The target is a PRC-barrel domain-containing protein from unclassified Euryarchaeota. Its binding site spans several strands and the adjoining helices and loops, and mixes hydrophobic and acidic side chains.

Target sequence: MGRLADGSPGHGLVGKAVVDTEGIELGYVMTEDDRFLTVGEGPMGSMQLGKRFVDRVADRVLLKGTIVEMFNGLNVIDSAGEFVGIVRDTIETEDTWDSILVEDEEGEMVVVVLEDIKAIDEFVELDVTGDELYATSGG

Starting sequence of the 64-residue helical minibinder: SLMEREIEEAVRRIREVGEILAERGIPFENYLRRALLQYAERYRREFGFDPEEVRRRILEALAQ

This is the structural model for those sequences.
Amino acid sequence: MGRLADGSPGHGLVGKAVVDTEGIELGYVMTEDDRFLTVGEGPMGSMQLGKRFVDRVADRVLLKGTIVEMFNGLNVIDSAGEFVGIVRDTIETEDTWDSILVEDEEGEMVVVVLEDIKAIDEFVELDVTGDELYATSGG
Amino acid sequence: SLMEREIEEAVRRIREVGEILAERGIPFENYLRRALLQYAERYRREFGFDPEEVRRRILEALAQ
């Protein structure tokens, strides 16, 4: 009975909460495909999360580590394909994930909110350009 | 109202993150700008609220 190649219990994942090893919620599975879970409508927005981060599935999707352990060191690429920086830390509030902290090439820390993230797998892909991240007062 | 309650929740979360950023020595301005856009878009999508109104009300509340 190896028909569930990843060892899951034989159900789709849609509707399950996605949590890290400390119980911090990333959101709920909205859809899935062969590589990604679309994790949506936690406290802030939705994104695609690579299935490589999944440890096991029960009543919830348990990830392989804490949010910071899994994402620290990932390259961050904007919607135009340009390098923004490297993930250095994450911010969680009241048991939910809020944002990531990205160190750019000049050593400046920029906060990237969840709505600006399109996908996380081998790297963080943004839904916005670097110019949008760094825009002052007007934007 | 529903809008008032959602605005209060957004303000509470923004303030909490602001405290964390202050502890880490990270400027609040970048986060605030992005968070305002995030809440405006989320609330437009979820509730149909006017994004300009959402941003304005959050800013007013934070100034208090």

All structures and binding effects here are model predictions, and experiments might show otherwise. Each variant was made from, and compared with, the working design, meaning the best design up to that point.

## Variant 1: R34A

Binder Arg34, in helix 2, lay against target Val113, formed a salt bridge with Asp116 and hydrogen-bonded to the Glu132 backbone. When R34A was examined, the predicted result was a loss of binding. Alanine cannot reproduce these polar interactions, a likely cause, although the complex could not be modelled reliably.

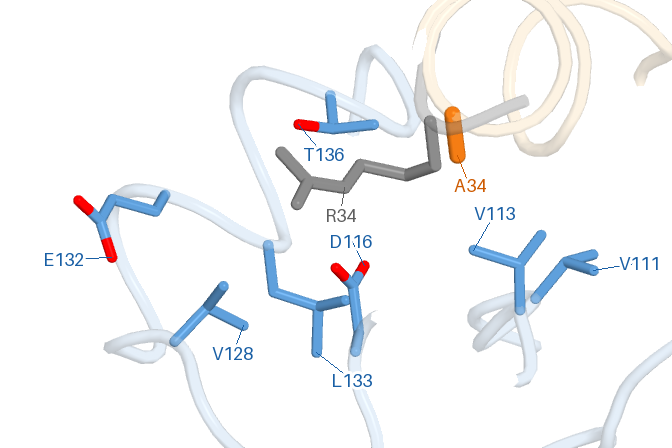
R34A, with the old side chain gray, the new one orange, and target residues including Val113, Asp116 and Glu132 blue. The close-ups each come from a single predicted structure, whose polar contacts are dashed; the description keeps to bonds found in a majority of the models.

## Variant 2: I20V

Binder Ile20, in helix 1, rested on Ile91 in a target strand. In the model, I20V appeared to compromise binding. The binder's placement was uncertain, but valine is one carbon smaller and may have covered Ile91 less fully.

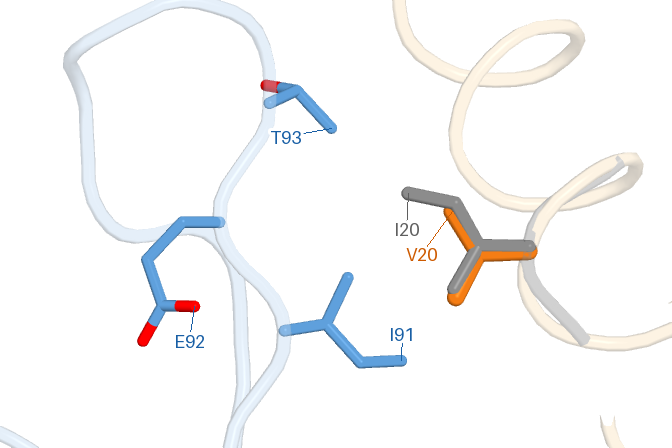
I20V beside target Ile91, Glu92 and Thr93.

## Variant 3: Q38I

Binder Gln38, in helix 2, touched target Met44, Val113 and Glu115 and hydrogen-bonded to the backbone of Leu114 and Glu115. The prediction was that Q38I would make binding weaker. No dependable structure emerged, though isoleucine's lack of side-chain hydrogen bonding offers a plausible reason.

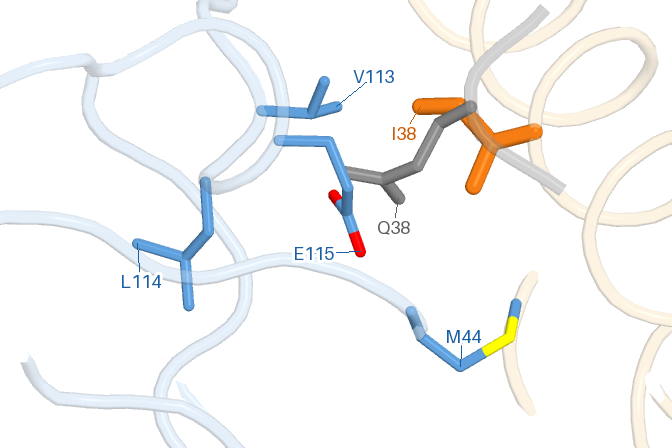
Q38I with target Met44, Val113, Leu114 and Glu115.

## Variant 4: R34Y

R34Y put an aromatic ring in place of the binder arginine that contacted target Val113, Asp116 and Glu132. Against the working design, this variant was predicted to bind far more weakly. Its contacts could not be assigned, but bulk and a hydroxyl apparently could not replace a flexible, positively charged side chain.

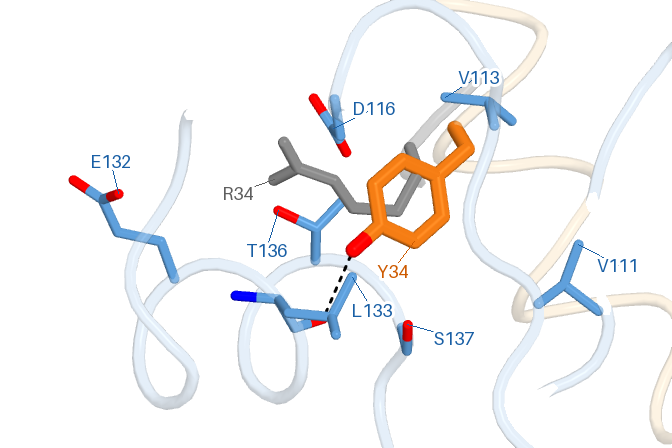
R34Y near target Val113, Asp116 and Glu132.

## Variant 5: A35K

Binder Ala35, in helix 2, only grazed target Val113. With A35K, predicted binding improved greatly, and the variant became the working design.

Lys35 lay along target Val113 and formed salt bridges with Asp98 and Glu115. Lysine probably suited this spot because its hydrocarbon stem covered the valine while its charged tip reached both acids. Elsewhere, binder Arg13 gained bonds to target Asp98 and the Trp97 backbone, and binder Tyr31 settled against Asp98, while binder Arg33 and Gln38 gave up some contacts.

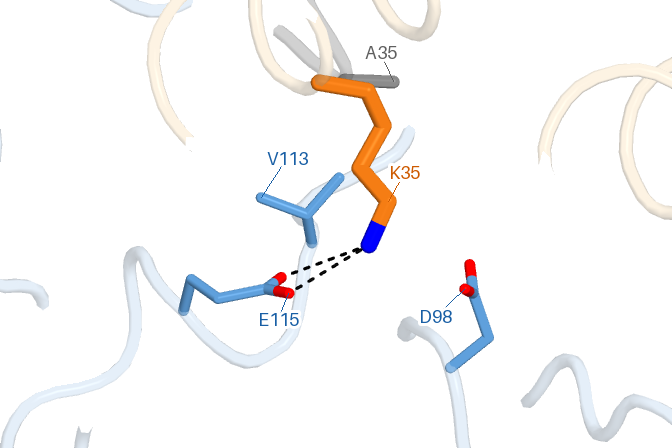
A35K among target Asp98, Val113 and Glu115.

## Variant 6: R12K+R24K

In helix 1, binder Arg12 now scarcely reached target Glu94, while binder Arg24 paired with target Asp89 and hydrogen-bonded to the Thr90 backbone. Examining R12K+R24K gave a predicted gain in binding, and both changes were carried forward.

Lys12 formed a salt bridge with Glu94, and Lys24 kept the Asp89 bridge while trading the backbone bond for packing against target Leu101. Either change, or both, could account for the gain.

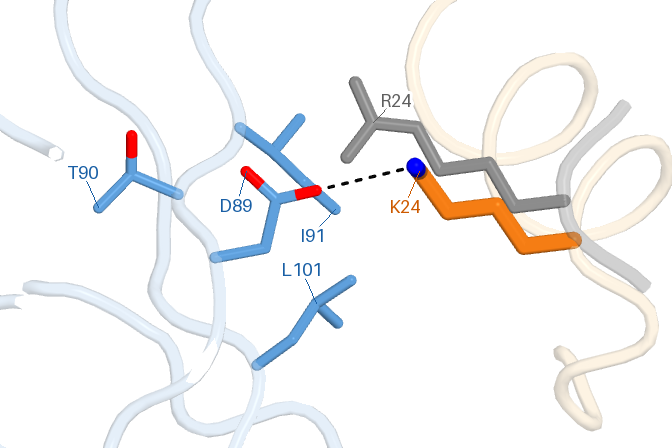
R24K with target Asp89, Thr90, Ile91 and Leu101.

## Variant 7: L21I+R33K

Binder Leu21, in helix 1, touched target Ile91 and Val111. Binder Arg33, in helix 2, touched target Ala135 and bonded to the Glu132 backbone. By the calculation, L21I+R33K appeared to impair binding. Ile21 retained only Val111, and Lys33 only Ala135, so either lost contact might have mattered.

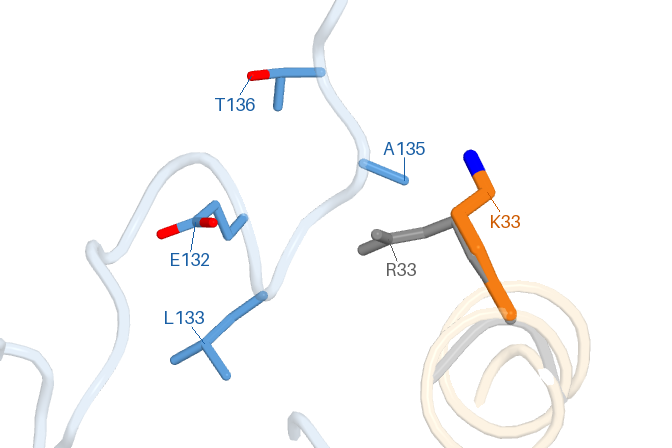
R33K beside target Glu132, Leu133, Ala135 and Thr136.

## Variant 8: R33M+Q38M

Binder Arg33 contacted target Glu132 and Ala135, while binder Gln38 now lay against target Glu115 and hydrogen-bonded to Asp116. On this prediction, R33M+Q38M would weaken binding.

Met33 merely brushed target Thr136, and Met38 kept only the Glu115 contact, although binder Asn30 gained packing against target Tyr134. Lost hydrogen bonding was a likely cause, but the two changes could not be separated.

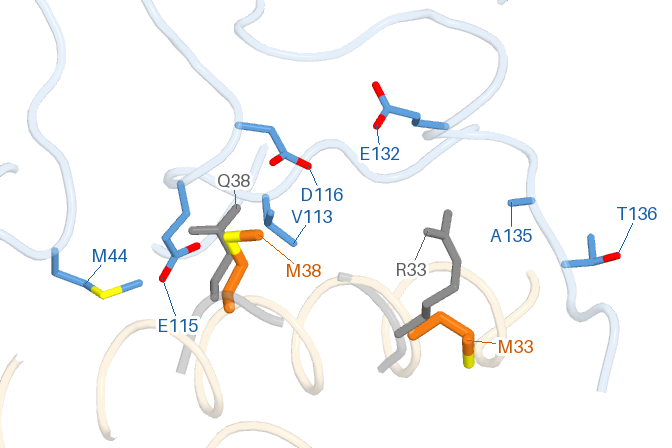
R33M+Q38M with target residues including Glu115, Asp116, Glu132 and Thr136.

## Variant 9: L21E

L21E introduced an acid where the binder's leucine sat against target Ile91 and Val111. Relative to the working design, the variant was computed to bind much more weakly. Glu21 hardly met either residue, and binder Lys35 lost its bridge to target Asp98. A carboxylate was probably costly to strip of water on this hydrophobic patch.

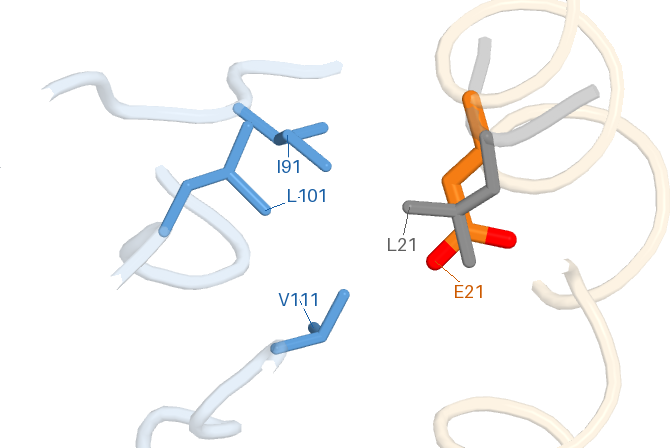
L21E facing target Ile91, Leu101 and Val111.

## Variant 10: V17L+R45Y

Binder Val17, in helix 1, rested against target Ile91 and Asp98, and binder Arg45, in helix 2, against target Met44. With V17L+R45Y, predicted binding weakened sharply. Leucine may have crowded position 17, but without a trustworthy structure or separate changes, the cause remained open.

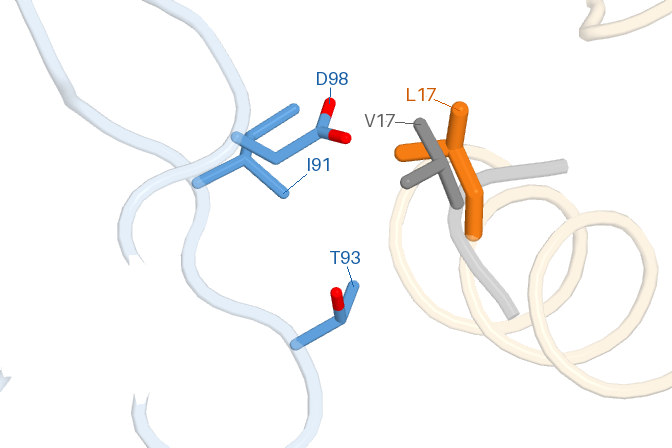
V17L near target Ile91, Thr93 and Asp98.

## Variant 11: R34H

Binder Arg34 still covered target Val113 and paired with Asp116. Modelled binding of R34H showed a large loss. His34 met target Leu133 instead, packing against it and bonding to its backbone, while binder Arg33 exchanged its bond to target Glu132 for contact with Thr136. Together with alanine and tyrosine, histidine suggested that position 34 needed arginine's reach and charge.

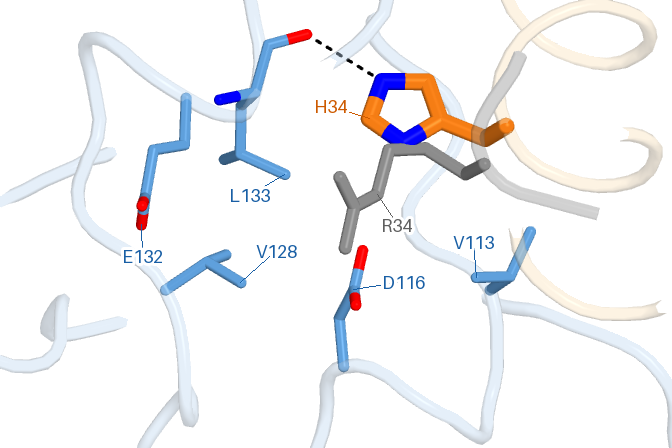
R34H with target Val113, Asp116, Glu132 and Leu133.

## Variant 12: V17T

V17T swapped a methyl for a hydroxyl on the binder valine adjoining target Ile91 and Asp98. In the model, the change appeared to compromise binding. Thr17 kept only Ile91, and binder Arg13 lost its bridge to Asp98, though binder Glu16 gained contact with target Glu94. The nonpolar valine may have helped organize the interface around Asp98.

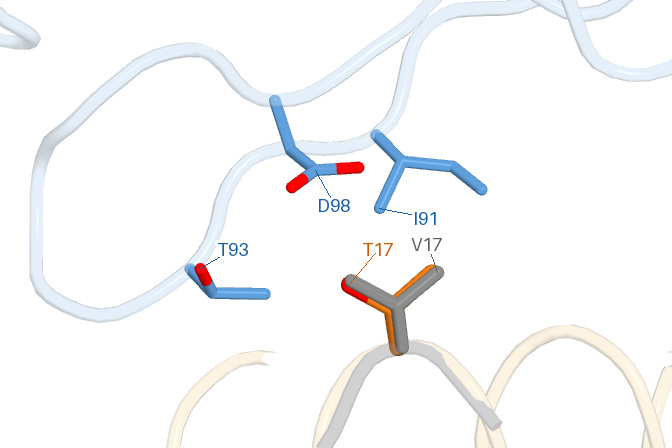
V17T beside target Ile91, Thr93 and Asp98.

## Variant 13: Q38H

Binder Gln38 touched target Glu115 and hydrogen-bonded to Asp116. The prediction was that Q38H would make binding stronger, and it joined the working design. His38 preserved both interactions and also packed against Asp116. Its ring probably added contact surface while keeping the hydrogen bonding that isoleucine and methionine lacked.

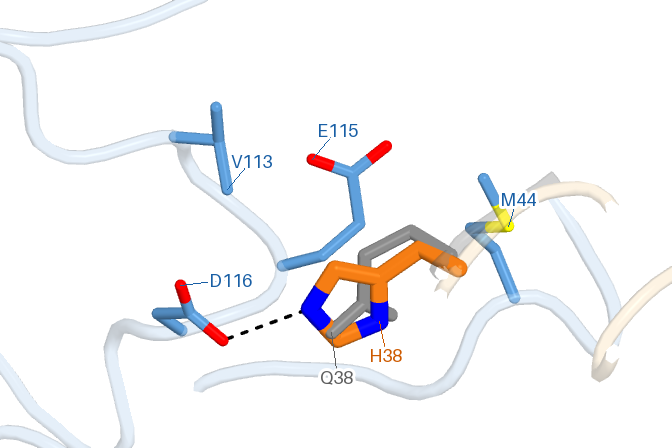
Q38H among target Met44, Val113, Glu115 and Asp116.

## Variant 14: R45M

Binder Arg45 now only skimmed Met44 in a target loop. The R45M variant and the working design were predicted to bind about equally, so arginine stayed. Met45 did pack against Met44, but this contact apparently added little.

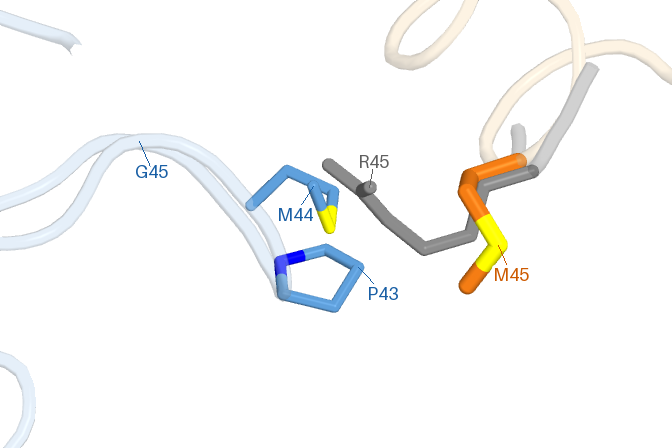
R45M near target Pro43, Met44 and Gly45.

## Variant 15: R33I

Binder Arg33 lay against target Ala135 and bonded to the backbone of Glu132 and Ala135. With R33I, predicted binding held steady, and the change was not kept.

Ile33 rested on target Thr136. Binder Arg13 and Asn30 gained contacts with target Thr93 and Tyr134, respectively, while binder Lys12 lost its salt bridge. Arg33 thus seemed replaceable, hinting that L21I and Q38M mattered more in the earlier pairs.

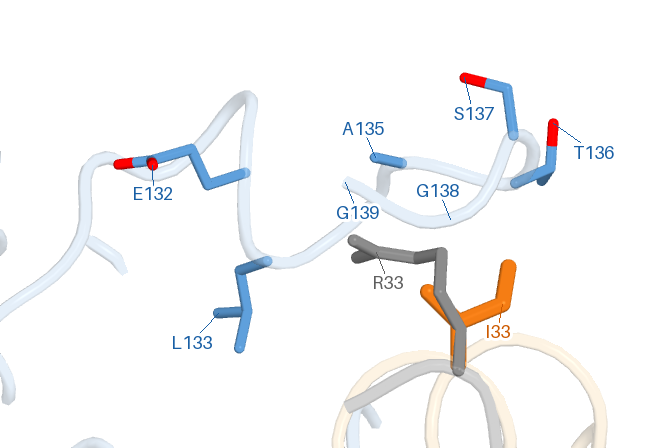
R33I with target Glu132, Ala135 and Thr136.

## Variant 16: N30S

Binder Asn30, in helix 2, made glancing contact with target Leu133, Tyr134 and Ala135. When N30S was examined, predicted binding was on a par with the working design, which was retained. Ser30 touched target Val111, Leu133 and Ala135 just as lightly, probably leaving little to gain or lose.

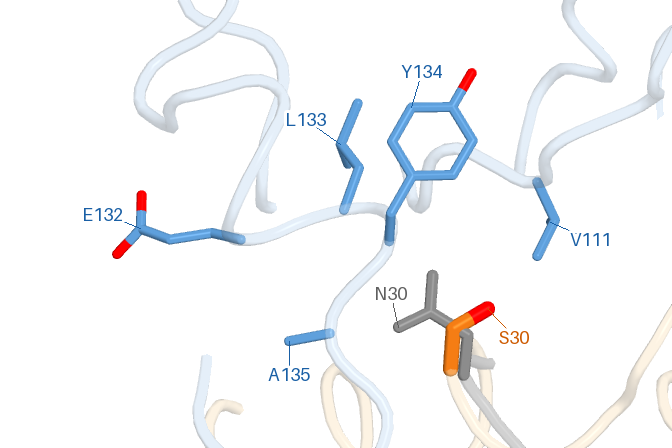
N30S beside target Val111, Leu133, Tyr134 and Ala135.

## What the predictions favor

The best design carried R12K+R24K+A35K+Q38H. It had a confidently modelled interface and was predicted to bind far better than the start.

Final sequence: SLMEREIEEAVKRIREVGEILAEKGIPFENYLRRKLLHYAERYRREFGFDPEEVRRRILEALAQ

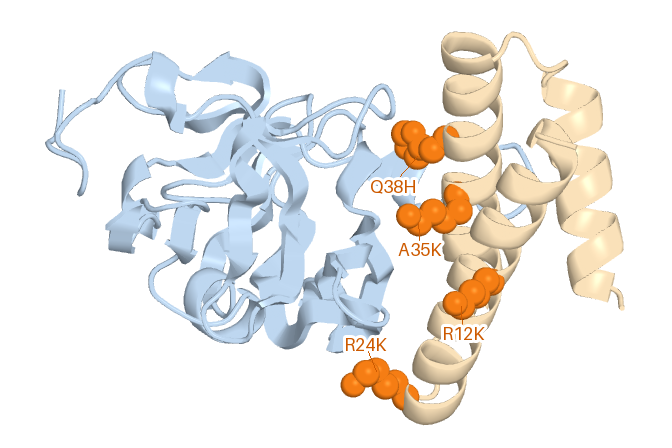
The final complex, with the target pale blue, the binder pale orange and side chains that differ from the start as orange spheres.

The predictions favor a binder that covers the target's hydrophobic strand residues and meets the nearby acids with positive charge. In binder helix 2, this means lysine at 35 for target Asp98 and Glu115, arginine at 34 for Asp116, and a hydrogen-bonding residue at 38, with histidine the best tried. In helix 1, lysines at 12 and 24, tested only together, pair with target Glu94 and Asp89.

Binder Val17, Ile20 and Leu21 supply the favored nonpolar fit over target Ile91 and Val111, whereas binder positions 30, 33 and 45 each tolerated a substitution. The predictions argue against polar side chains at 17 or 21, a shorter one at 20, a nonpolar one at 38, and giving up the long, positively charged side chain at 34.